The target is a BFN domain-containing protein from Sulfolobaceae: MSQDNSEELIKVEKVEAFFYPIHGIPTMVLYLEDGREFKMFQIPPEIVIALNRLQEKRDYEELLRGDKRENIYDVLAFSSEIKDQLSKIINRVIINDVNEEYGVYIATVEFKFDGVIIEKQLIPSHAVFLAIVSNRPIYVKKNLVDEQEKQERKSGEDV

The starting design is an 82-residue minibinder: QEDKEALEDFEEEIDKLLEVAKDSGDGGDYEDLVEFIEEIIEYLEELAKKGLISLKNFKPYIVAKVVLAIIDFLQNNEPYYQ

The site has three neighboring parts. Binder helix 1 lies against target V75, E81 and I82. Helix 3 crosses a largely nonpolar surface that includes target I72, L86, I89, F111 and L122, and reaches I123 and H126. The binder's C-terminal tail sits by target M40 to P45, Y105 and S125. Below, residues belong to the binder unless marked as the target's. All structures and changes in binding come from a model's predictions, with nothing measured in the lab.

## Variant 1: V67N and Q75E

In helix 3, V67 rests on target L86, while Q75 hydrogen bonds to target H126 and the I123 backbone. The variant is predicted to bind worse than the starting design, which remains the running best. The model cannot place it confidently. A polar asparagine may suit the leucine surface poorly, though the two substitutions are not separated here.

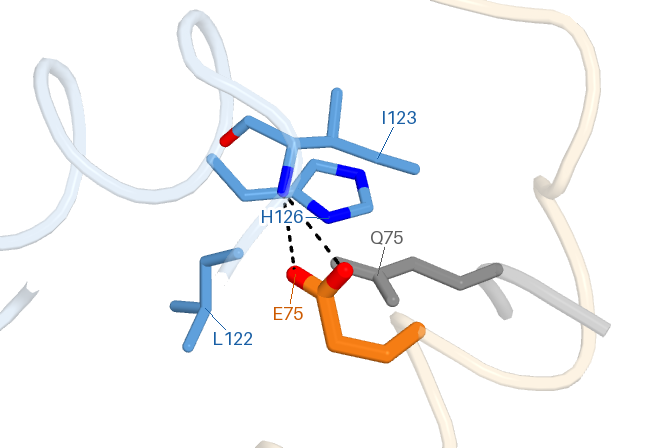
Q75E beside target L122, I123 and H126, with the old side chain gray, the new one orange and target residues blue. These views use one predicted model apiece and draw its polar contacts as dashes; some don't hold up in repeat predictions, and the text doesn't count them.

## Variant 2: P60A and Q82N

P60, in helix 3, touches target K88 and I89. The terminal Q82 hydrogen bonds to target F41, Q42, Y105 and S125. This pair scores above the start and becomes the running best. N82 keeps those bonds and adds contact with target V104, while the A60 backbone bonds to target Q85. Replacing proline may ease the helix, or the shorter amide may fit more snugly.

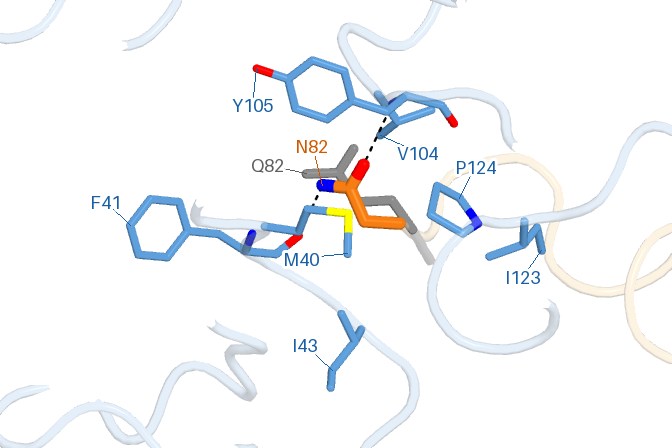
Q82N among target M40, F41, V104 and Y105.

## Variant 3: V63E and Y81M

V63 in helix 3 contacts target Q85 and L86, and Y81 in the tail lies on target I43 and P44. Together the substitutions are computed to be strongly unfavorable, and both are dropped. No reliable pose emerges. Burying a charge against leucine could be costly, and methionine may be a poor stand-in for the ring.

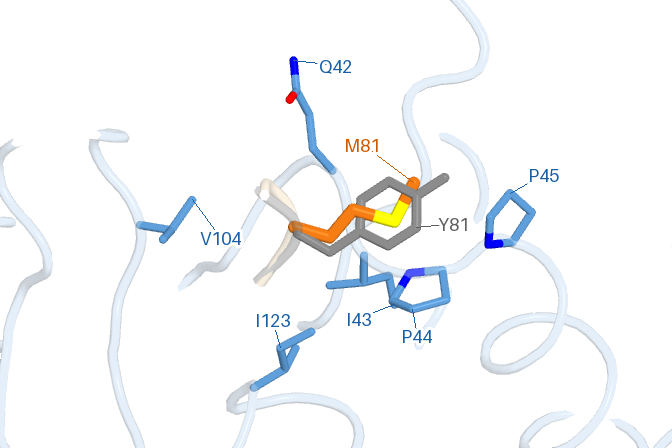
Y81M near target Q42, I43, P44 and P45.

## Variant 4: L74T and Y81M

Y81M is now paired with a substitution at L74, which leans on target Y73 from helix 3. The variant scores far below the running best, again with an uncertain pose. Y81M is the common suspect, but threonine also offers less nonpolar surface and favors helices less than leucine.

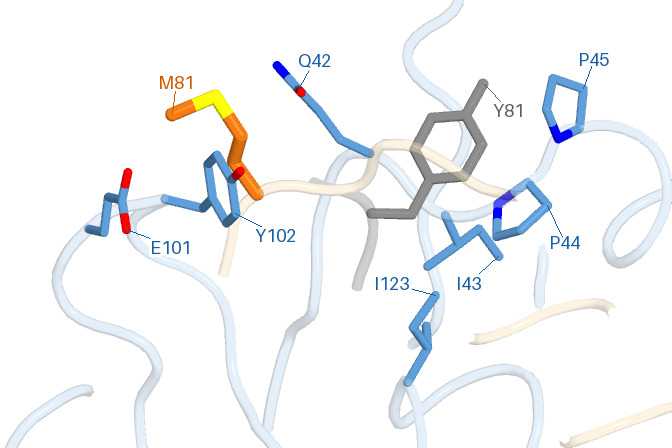
Y81M overlaid on the earlier pose, near target Q42 to P45.

## Variant 5: N57V and Q75E

N57 in helix 3 only grazes target D114, and Q75 contacts target L122 and I123. The model finds this variant more likely to bind, and both substitutions are kept. V57 has no lasting target contact. E75 holds the bond to the target I123 backbone and restores one to target H126. The credit cannot be divided, but glutamate is evidently tolerated, which points to V67N as the problem in variant 1.

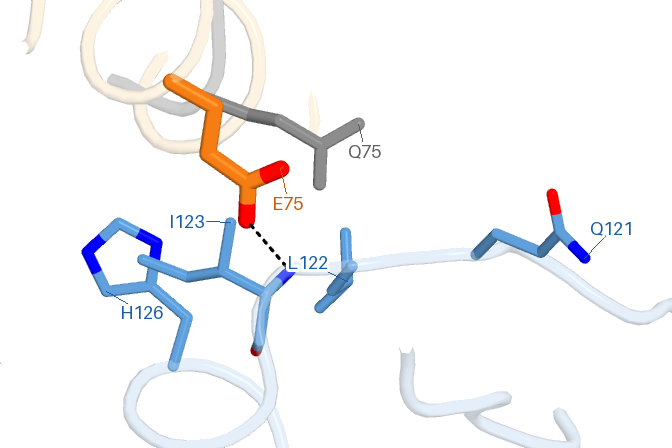
Q75E with target Q121, L122, I123 and H126.

## Variant 6: F10R

F10 in helix 1 lies against target E81 and Q85. Arginine is predicted to be very harmful and is discarded. The binder loses its well-defined placement. Although a salt bridge to target E81 looks plausible, this position probably needs nonpolar packing, perhaps within the binder too.

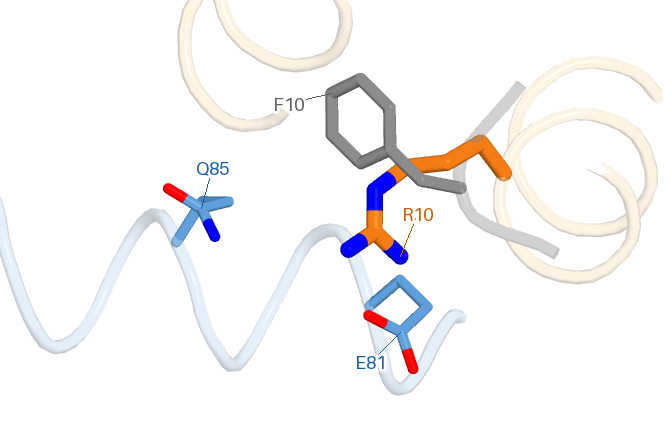
F10R overlaid on the earlier pose, beside target E81 and Q85.

## Variant 7: A21L

A21 in helix 1 hardly reaches target I72. With leucine, the design is predicted to bind better and becomes the running best. L21 now presses on target I72, while I70 loses its contact there. The longer side chain likely fills a nonpolar gap that a methyl group leaves open.

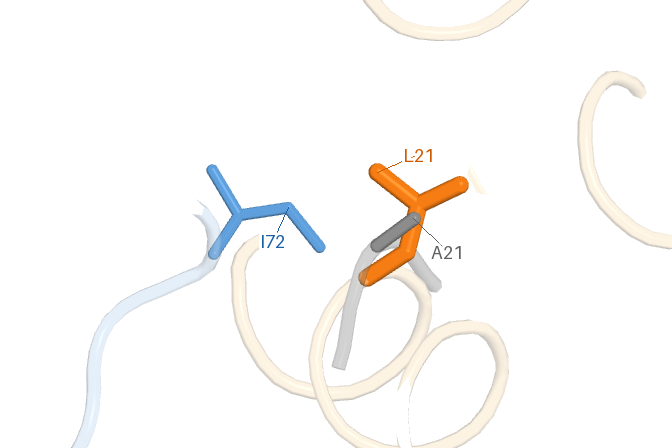
A21L next to target I72.

## Variant 8: D9V, I71L and Y81N

D9 in helix 1 sits close to target E81, another negative charge. I71 in helix 3 touches target L122, H126 and L130, and Y81 covers target Q42 to P44. The trio is computed to be favorable and is carried forward.

V9 packs against target E81, presumably relieving repulsion. L71 retains target H126 and L130. N81 makes a backbone hydrogen bond with target Q42 and touches target V104, while Y80 takes over the I43 to P45 patch. No single substitution can claim the gain, but position 81 need not be aromatic.

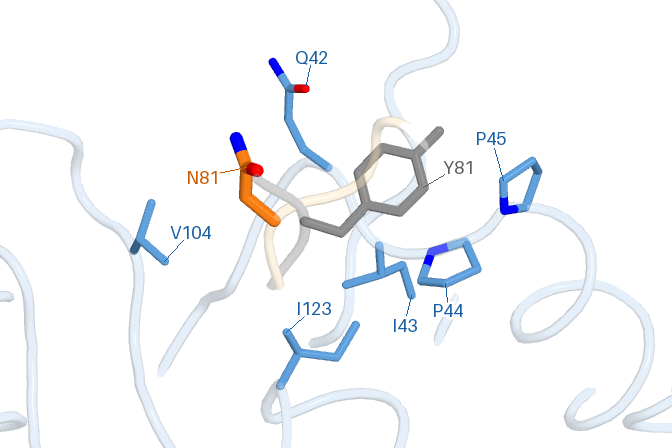
Y81N near target Q42 to P45 and V104.

## Variant 9: V67A

V67 now makes only glancing contact with target L76 and L130. The alanine variant is predicted to bind much worse and is set aside. A67 just brushes target L86. Such faint contacts do not explain the drop; valine may fill space that supports the binder's fold or its seating.

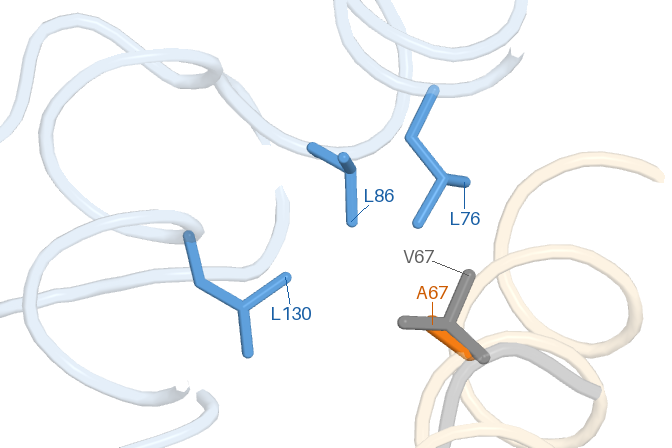
V67A among target L76, L86 and L130.

## Variant 10: F10I, V63T and A64G

F10 contacts target E81 and Q85, V63 target Q85 and L86, and A64 target F113. The combination is predicted to be harmless but no help, so the running best stands. I10 keeps target E81, T63 adds target I82, and G64 is left with little contact. Threonine's valine-like shape may preserve the fit, although gains and losses could be cancelling.

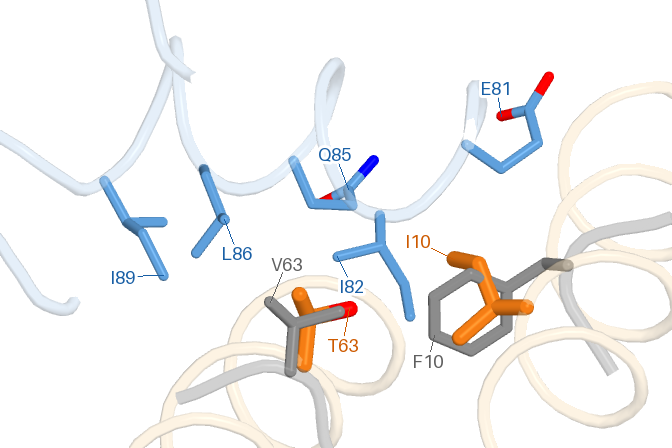
V63T and F10I with target E81, I82, Q85, L86 and I89.

## Variant 11: F10I and E13K

F10I returns alongside a charge reversal in helix 1. E13 hydrogen bonds to the backbone of target S80, E81 and I82, and to the S80 side chain. This variant scores far below the running best. Neither I10 nor K13 holds on to the target. Glutamate likely caps the start of a target helix by accepting bonds from exposed backbone NH groups, which lysine cannot do.

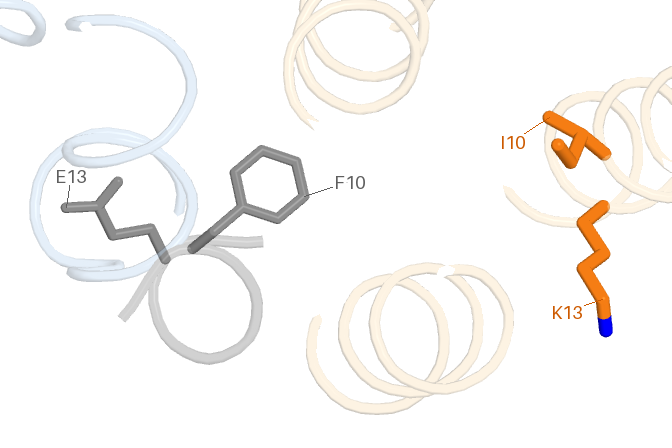
E13K and F10I, with the old binder overlaid on the new pose and no target residue near enough to draw.

## Variant 12: S24K and S54K

S24 in helix 1 skims target I72, and S54 lies in a loop without lasting target contact. The two lysines make binding less likely, by the model, and are not kept. K24 forms a salt bridge with target E46, K54 stays free, and F10 loses target Q85. The contacts give no clear cause, though an exposed salt bridge often contributes little.

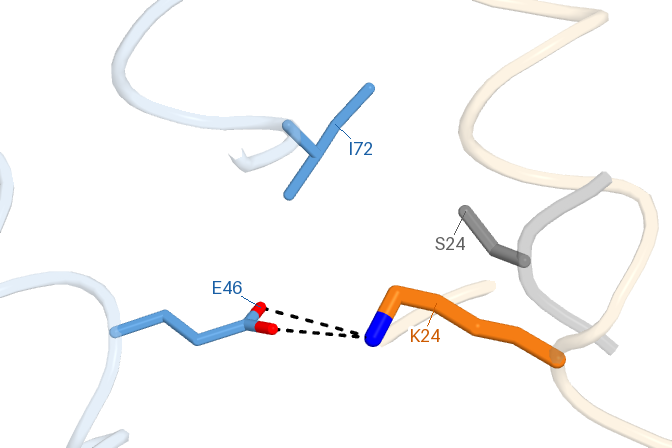
S24K with target E46 and I72.

## Variant 13: E13K, S54K and Y80L

These substitutions replace the capping glutamate, the free loop serine and the tyrosine covering target Q42 to P45. Predicted binding is far worse, so the running best holds. The binder shifts: L80 meets target Y102, neither lysine engages, and V9 and F10 leave target E81. Losing the cap is a plausible cause, with the missing ring perhaps adding to it.

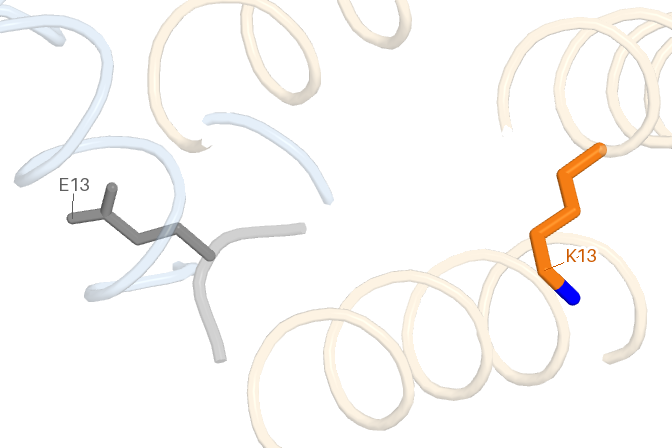
E13K, with the old binder overlaid on the new pose and no target residue in range.

## Variant 14: G25Y and V66S

Neither G25, in a loop, nor V66, in helix 3, steadily touches the target. The pair is computed to be highly unfavorable and is dropped. The new residues make no steady contact either, but E13 loses its bond to the target S80 backbone and I14 leaves target I82. The damage may be internal, since glycine permits tight turns and valine can support a core.

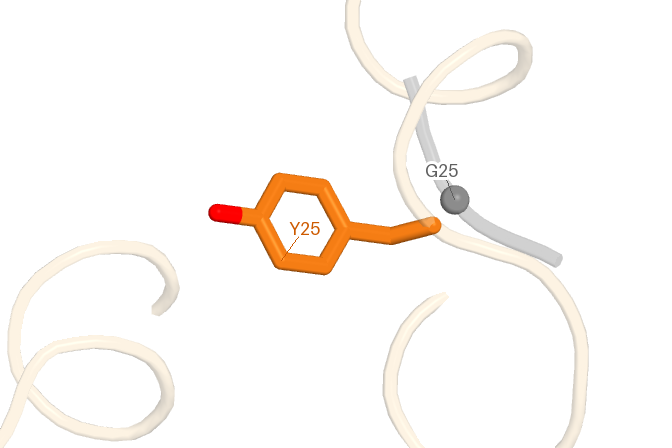
G25Y, with no target residue close enough to draw.

## Variant 15: F10I

Here the phenylalanine against target E81 and Q85 is replaced alone. The variant scores about level with the running best and is not adopted. I10 still touches target E81, so an aliphatic side chain appears sufficient. This implicates E13K in variant 11.

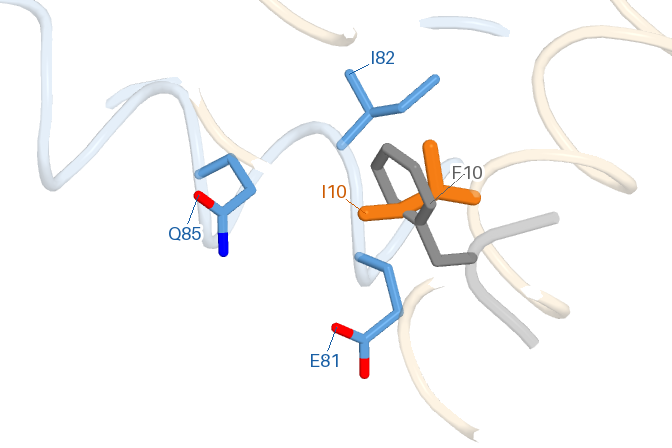
F10I beside target E81, I82 and Q85.

## Variant 16: A6L and E13K

A6 in helix 1 scarcely meets target E81, while E13 caps the target helix at S80 to I82. The model rates this variant much less likely to bind, and it is discarded. L6 and K13 find no steady partners, and V9 and F10 lose their hold. Every variant containing E13K shows a large drop, supporting the cap's importance, although the substitution is never tested alone.

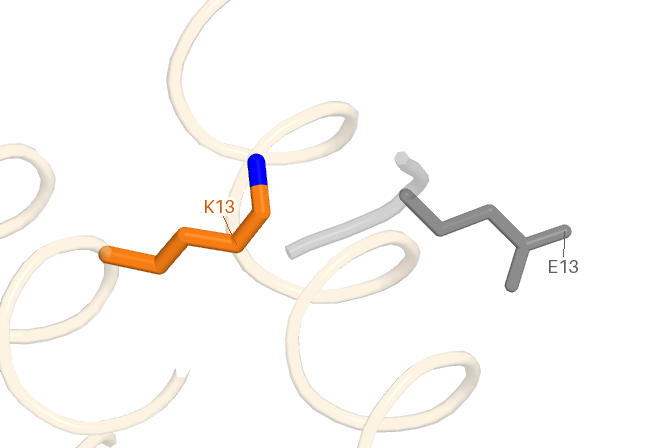
E13K, with the old binder superposed on the new pose and no target residue nearby.

## Variant 17: L17N

L17 in helix 1 nestles among target I72, V75 and L76. Asparagine is predicted to be severely harmful, leaving the running best unchanged. N17 makes no lasting contact, and V9 and F10 also detach. The leucine probably anchors helix 1 in a nonpolar patch where an amide lacks hydrogen-bond partners.

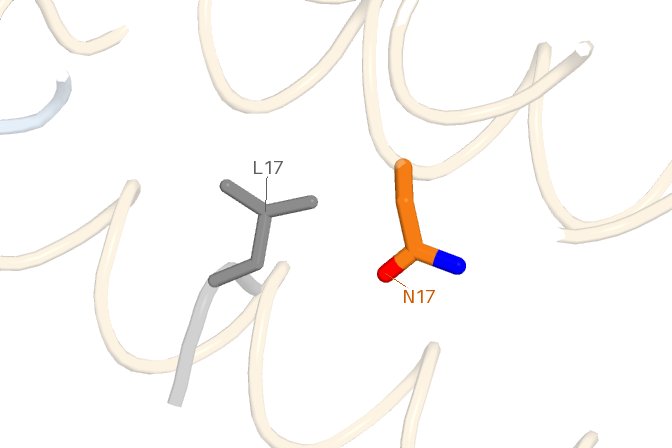
L17N, with the old binder overlaid on the new pose and no target residue within reach.

## What the target wants

The best design overall is variant 8, carrying D9V, A21L, N57V, P60A, I71L, Q75E, Y81N and Q82N. It is predicted to bind far better than the start, with a confidently modelled interface.

Its sequence is: QEDKEALEVFEEEIDKLLEVLKDSGDGGDYEDLVEFIEEIIEYLEELAKKGLISLKVFKAYIVAKVVLAILDFLENNEPYNN

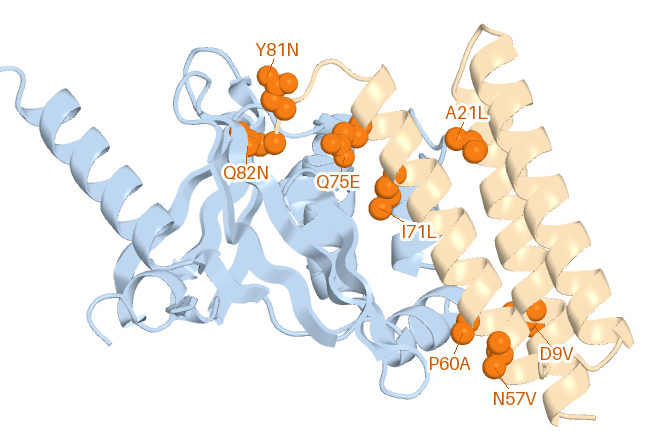
The final complex, with the target pale blue, the binder pale orange and side chains that differ from the start as orange spheres.

On helix 1, the predictions favor leucines at 17 and 21 against the target I72 patch, glutamate at 13 to cap target S80 to I82, and phenylalanine or isoleucine at 10. On helix 3, they favor valine at 67 and a small uncharged side chain at 63 beside target L86. The best design also places L71 on target H126 and L130, and E75 by the target I123 backbone. In its tail, Y80 covers target Q42 to P45, while N81 and N82 bond to the target backbone, though these roles are not tested singly.

The predictions argue against positive charge at 10 or 13, despite the nearby target E81, and against making 17 polar or shrinking 67. Paired substitutions also cast doubt on N67, E63, M81 and changing G25 and V66 together.